# Designing a minibinder against RNA polymerase subunit sigma-70

The target is RNA polymerase subunit sigma-70 from Brevundimonas.

Target sequence: MGDDNSGRSRRHARLEAFYRRYSPWLVARLRRRFGADTEDLVQEIWLRVSAIEADLDIRHPRAFLLKVAFNIGLSGDRQHRRRRQILDSAAPLGTMALEPTQNAAVQIQEIVLALPQPLRDVFVLSRFGGLTNNQIAEQLDISPKTVEWRMTKALAQCAAELRR

Starting binder: MTEKERKKKLVDQFFQIIELAKRQGVISKETKDTLTSKVRSELVGADITADEAMIEFLQIAEENLSDEELDKFLDIMRDFLAVFG

Predicted complex (target, then binder):
Amino acid sequence: MGDDNSGRSRRHARLEAFYRRYSPWLVARLRRRFGADTEDLVQEIWLRVSAIEADLDIRHPRAFLLKVAFNIGLSGDRQHRRRRQILDSAAPLGTMALEPTQNAAVQIQEIVLALPQPLRDVFVLSRFGGLTNNQIAEQLDISPKTVEWRMTKALAQCAAELRR
Amino acid sequence: MTEKERKKKLVDQFFQIIELAKRQGVISKETKDTLTSKVRSELVGADITADEAMIEFLQIAEENLSDEELDKFLDIMRDFLAVFG
Repeated sequence: MGDDNSGRSRRHARLEAFYRRYSPWLVARLRRRFGADTEDLVQEIWLRVSAIEADLDIRHPRAFLLKVAFNIGLSGDRQHRRRRQILDSAAPLGTMALEPTQNAAVQIQEIVLALPQPLRDVFVLSRFGGLTNNQIAEQLDISPKTVEWRMTKALAQCAAELRR
Repeated sequence: MTEKERKKKLVDQFFQIIELAKRQGVISKETKDTLTSKVRSELVGADITADEAMIEFLQIAEENLSDEELDKFLDIMRDFLAVFG
């Protein structure tokens, strides 16, 4: 009974110390990217960190916090909106004046659009349309195994384009 | 997909993200070569999970990039993984 209470108190103290030590850095880093949304994101990060029951003896504290932030940004609804945003990002017109990260989004879009049509259709329906392999198979009148193979091939060709 | 396959896919994507960042002018060729070498030596053969590989990659990036480079690199990584991840 006392050991359980002492262990819980030690974890709470370590969590609070971790928060105090790294929260100013985390806020400053995220504010450059997220502006007004930063405080809500920081709060969500700390909520997730507080839910971790494992020991907080973390080898790479800053990298760990960045990964938690990254996972929040890649959650289902946010990931879907981000994929849509990349697809809808500035058309080939006028992209040369954009910030480097906006140019990356345009290049990603161009690589996807350069896929051969059978591969592009599967990739777009899966990643942008949110369809399962079975749904894609039905819509395109192909087998689910063919959907799988085409998705694998699409990823391989996108990788090859990035190396050019 | 197995955990080993998931980790391998993610590590392969780290190389692609580094290449994209170089192409976009976010990092120099020398920095790209450094990051690539560290990913190859520290992550490819490591017996770690995909989550652990992500933490180690972010540590490599944080150690080798300025704050401004890291911010842009993270944006490229997010865009890449949102589409290809």

Every structure and binding outcome here comes from computation rather than experiment.

## Helices 3 and 4 at the target's basic surface

Round 1. Leu58Arg sends predicted binding sharply down from the reference, the best design so far and at present the starting binder. In helix 3, Leu58 rests against target Ala63, Leu66 and Lys67. The variant cannot be docked reliably, perhaps because arginine puts a positive charge beside that lysine.

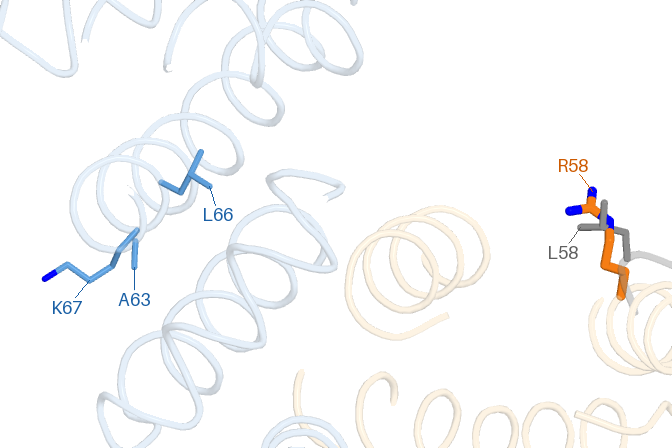
Leu58Arg, with the old side chain gray, the new one orange, and target Ala63, Leu66 and Lys67 blue. Throughout, dashed lines are the polar contacts of just the one model drawn; some don't hold up in repeat predictions, and the text doesn't count them.

Round 2. The Asp79Asn change hurts predicted binding and is dropped. This helix 4 residue trades a salt bridge to target Arg82 for a hydrogen bond and loses contact with target Ile86. The side chains are similar in size, which suggests that charge matters.

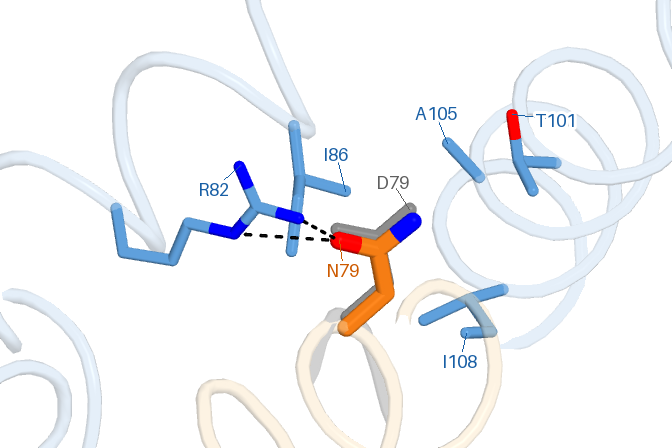
Asp79Asn near target Arg82 and Ile86.

Round 3. With Asp71Asn/Leu74Tyr applied, binding is expected to fall, so the reference stands. In helix 4, Asp71 pairs with target Arg29 and Arg32, and Leu74 lies against target Leu66. Both new side chains only graze the target, and either could be responsible.

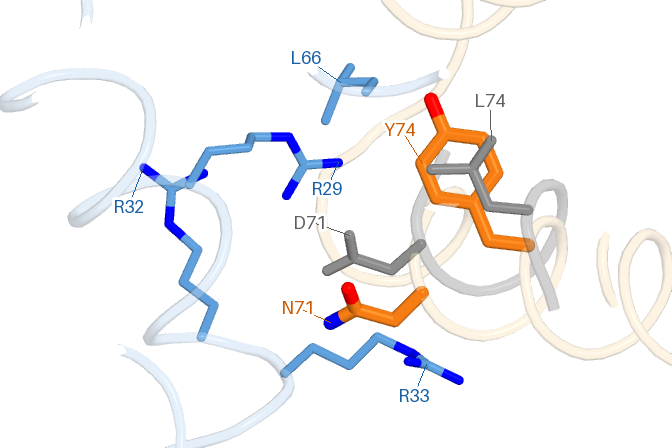
Asp71Asn/Leu74Tyr with target Arg29, Arg32, Arg33 and Leu66.

## Helix 1, helix 3 and the C-terminal stretch

Round 4. According to the prediction, Leu20Ile/Gly85Arg makes the binder worse at holding the target, and it is set aside. In helix 1, Leu20 reaches target Gln107, Ile108 and Leu162, whereas isoleucine keeps only Leu162. The binder's last residue also loses its backbone hydrogen bond to target Arg127, and the two effects cannot be separated.

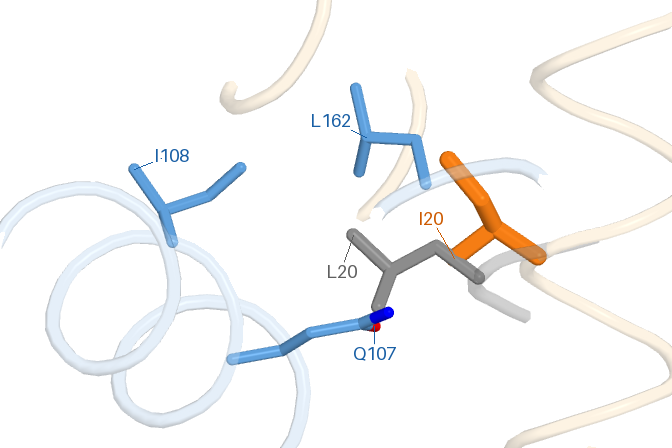
Leu20Ile beside target Gln107, Ile108 and Leu162.

Round 5. Relative to the reference, Asp51Ile greatly weakens the modelled association and is rejected. Asp51 in helix 3 forms a salt bridge with target Lys67. Isoleucine offers that charge no partner, which may be why no dependable complex emerges.

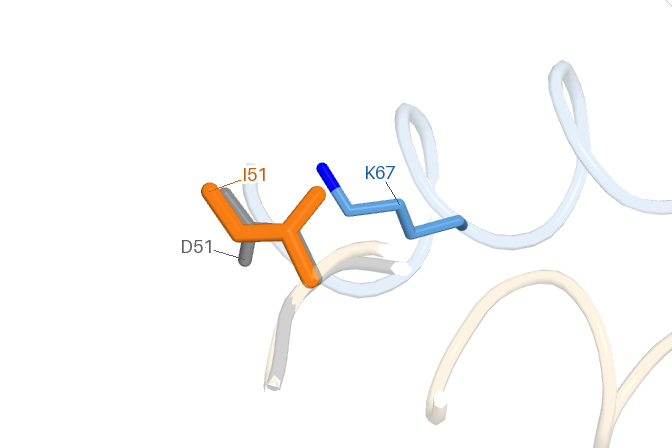
Asp51Ile near target Lys67, with the variant laid onto the earlier design's pose.

Round 6. For Met54Leu/Ala82Lys, predicted binding goes down, and the pair is dropped. Leucine preserves the helix 3 contact with target Lys67. In helix 4, Ala82 touches target Arg82 and makes a backbone hydrogen bond to Arg83, while lysine meets target Leu74 instead. Binder Asp79 also loses its salt bridge, a possible cost that cannot be assigned to either replacement.

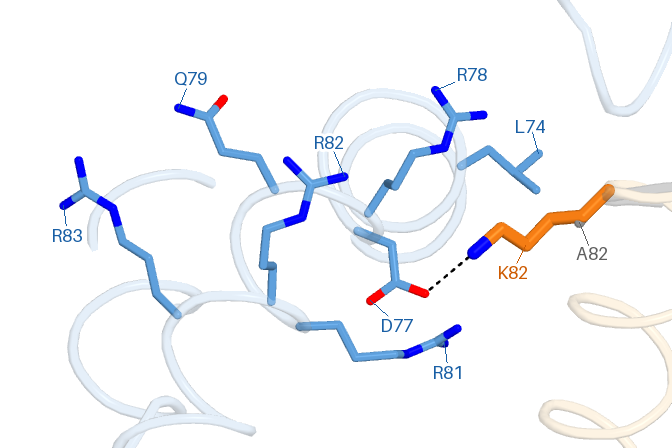
Ala82Lys among target Leu74, Asp77, Arg82 and Arg83.

Round 7. The Met77Phe change hurts computed binding and is not kept. Both side chains reach from helix 4 to target Phe70, so the local contacts do not explain the decline.

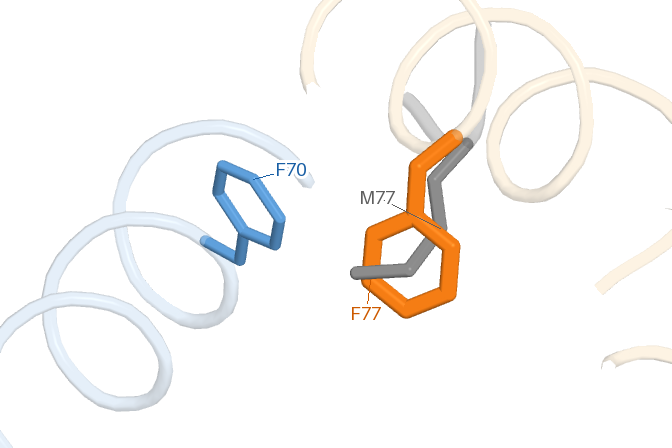
Met77Phe beside target Phe70.

Round 8. With Gln24Trp/Ile55Gln applied, predicted binding is greatly reduced, and the reference stays. In helix 1, Gln24 hydrogen-bonds to target Gln107 and the Ala104 backbone. In helix 3, Ile55 nestles among target His60, Ala63, Phe64 and Lys67. The variant has no convincing placement, possibly through added bulk at one site or added polarity at the other.

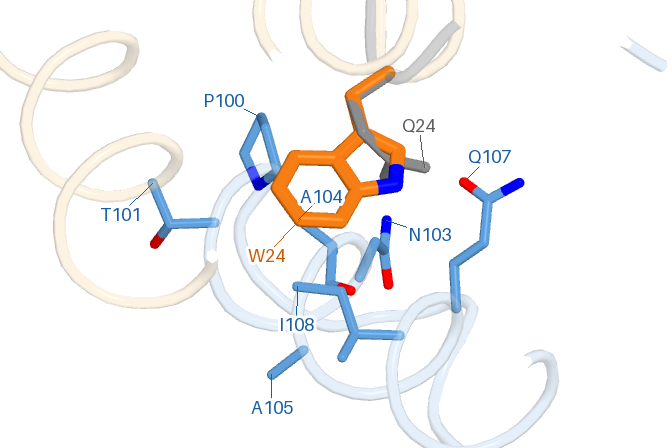
Gln24Trp near target Asn103, Ala104 and Gln107, with the variant laid onto the earlier design's pose.

## The length of helix 4

Round 9. According to the prediction, Asp71Ser leaves the binder far worse at holding the target, and it is discarded. Short, neutral serine cannot reproduce the salt bridges to target Arg29 and Arg32, and the binding mode becomes uncertain. Together with round 3, this suggests that the position needs an acid.

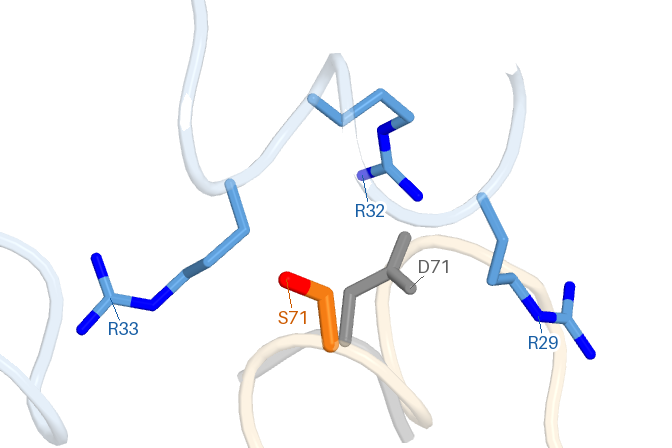
Asp71Ser with target Arg29, Arg32 and Arg33.

Round 10. Against the reference, Glu56Asp/Phe84Ile greatly weakens the predicted association and is rejected. The shorter acid in helix 3 keeps its salt bridge to target Arg59 but loses the hydrogen bond to His60. Phe84 sits among target Ile108, Val112, Phe123 and Cys158, while isoleucine misses Val112 and Cys158. An underfilled hydrophobic pocket is plausible, though neither replacement is tested alone.

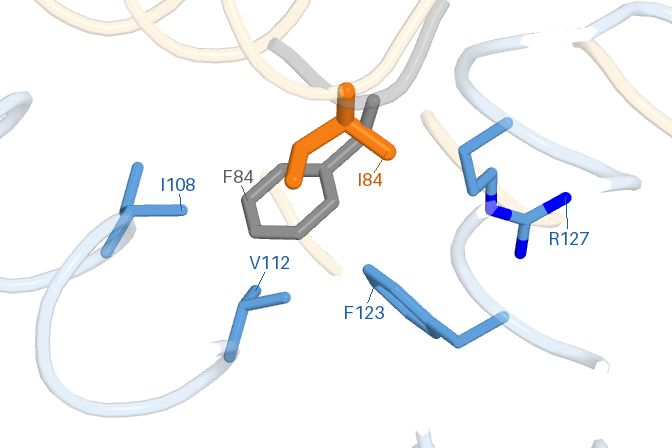
Phe84Ile with target Ile108, Val112, Phe123 and Arg127, the old binder laid onto the new pose.

Round 11. For Arg78Tyr/Val83Ile, predicted binding goes up, and this variant becomes the reference. Binder Arg78 holds a positive charge close to target Arg33 and Arg82. Tyrosine instead lies against those arginines, Phe70, Gly73 and Leu74, and hydrogen-bonds to the Gly73 backbone. Ile83 keeps valine's hydrophobic partners and adds target Arg83. Reduced repulsion and fuller packing may both contribute.

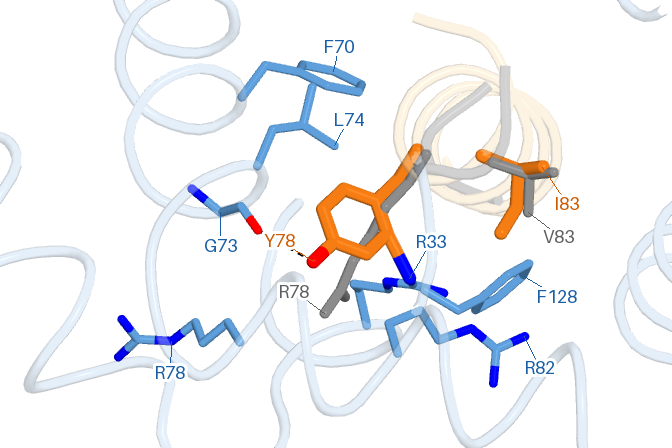
Arg78Tyr/Val83Ile with target Arg33, Phe70, Gly73, Leu74, Arg82 and Phe128.

Round 12. The Ile76Thr change helps predicted binding and is carried forward. Isoleucine contacts target Thr101 and Ala104, while the smaller, polar threonine only brushes Ala104. That does not explain a gain, which may be indirect: binder Arg23 acquires a salt bridge to target Glu161.

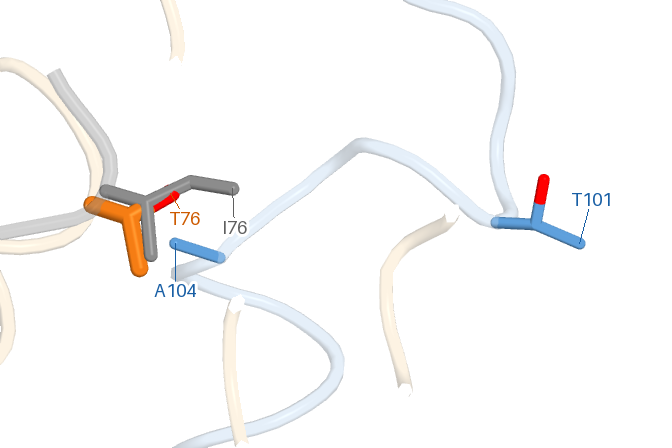
Ile76Thr near target Thr101 and Ala104.

## Around target Ala63, Phe70 and Ala104

Round 13. With Ile55Thr applied, predicted binding is roughly maintained, and the reference keeps isoleucine. Threonine holds on to target Ala63 and Phe64 but gives up His60 and Lys67. A smaller, beta-branched side chain apparently suffices here.

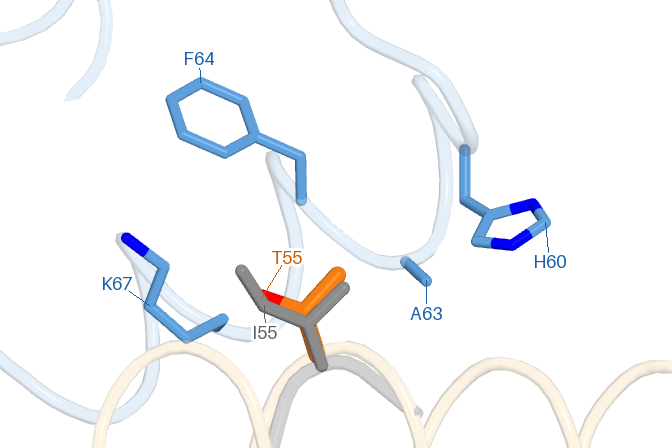
Ile55Thr with target His60, Ala63, Phe64 and Lys67.

Round 14. According to the prediction, Tyr78Trp makes the binder hardly better or worse at holding the target, so tyrosine stays. Tryptophan gains target Leu30, Phe34 and Ala69 but loses Arg82 and the hydrogen bond to Gly73. The exchange seems about even, with either aromatic ring suiting the site.

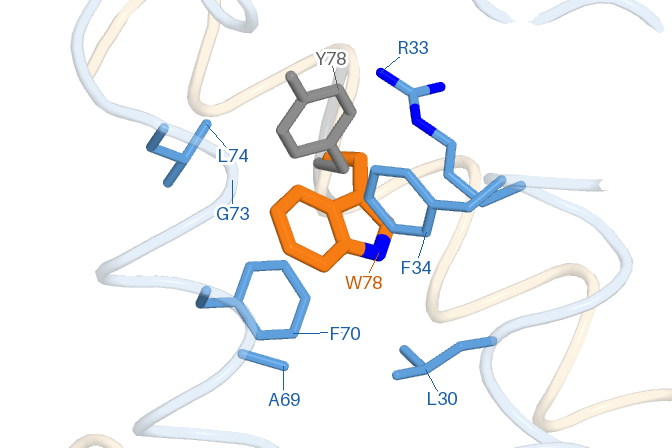
Tyr78Trp among target Leu30, Arg33, Phe34, Ala69, Phe70 and Gly73.

Round 15. Relative to the reference, Gln24Ser/Ala82Lys strengthens the modelled association, and both replacements are adopted. Serine stays against target Asn103 and Ala104 but lacks the hydrogen bond that glutamine by now makes to the Gln102 backbone. Lys82 meets target Asp77, a complementary charge, and binder Tyr78 gains a hydrogen bond to the same aspartate. Ala82Lys also appears in the losing pair of round 6, so its value may depend on its neighbours, or the gain may come from serine.

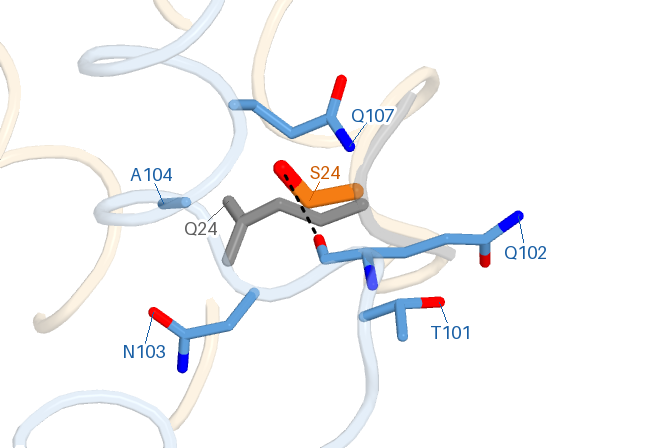
Gln24Ser near target Gln102, Asn103, Ala104 and Gln107.

Round 16. For Val11Ile/Glu62Ile, predicted binding stays about level, and neither replacement is kept. Position 11 in helix 1 makes no lasting target contact in either form. In helix 3, Ile62 exchanges a salt bridge to target Arg62 for wider packing across Trp25, Arg62, Ala63 and Leu66, while binder Asp51 loses its salt bridge. Nonpolar contact may offset the lost charge pairs.

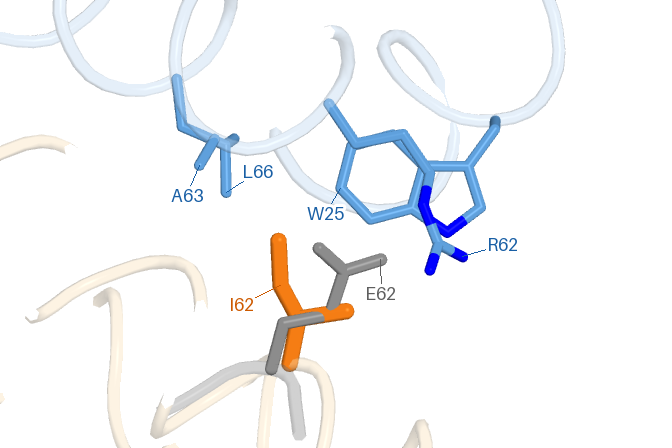
Glu62Ile with target Trp25, Arg62, Ala63 and Leu66.

## The whole interface

The best design comes from round 15 and carries Gln24Ser/Ile76Thr/Arg78Tyr/Ala82Lys/Val83Ile. It is predicted to bind far better than the start, with a confidently modelled interface.

Final binder: MTEKERKKKLVDQFFQIIELAKRSGVISKETKDTLTSKVRSELVGADITADEAMIEFLQIAEENLSDEELDKFLDTMYDFLKIFG

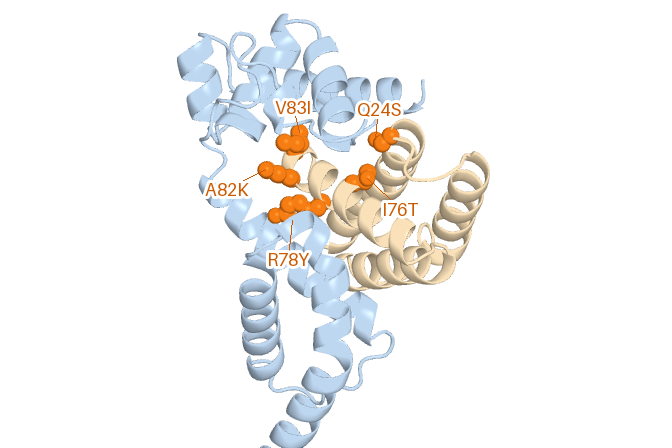
The final complex, with the target pale blue, the binder pale orange and side chains that differ from the start as orange spheres.

The predictions favor a binder with hydrophobic anchors bordered by acids. Binder Leu58 lies against target Ala63 and Leu66, and an aromatic residue at 78 covers target Phe70 and Leu74. Binder Leu20, Ile83 and Phe84 gather around target Ile108. Aspartates at 51, 71 and 79 suit the basic surface, pairing in the final model with target Lys67, Arg29 and Arg33, respectively.

Elsewhere on the binder, Thr76 is favored, as are Ser24 and Lys82 together, while Ile83 is supported only alongside Tyr78. Positions 55 and 62 tolerate some variation. The predictions argue against arginine at 58 or 78, phenylalanine at 77 and neutral replacements for those aspartates. Less certainly, because the evidence comes from paired replacements, they also discourage a bulky residue at 24 or a smaller one at 84.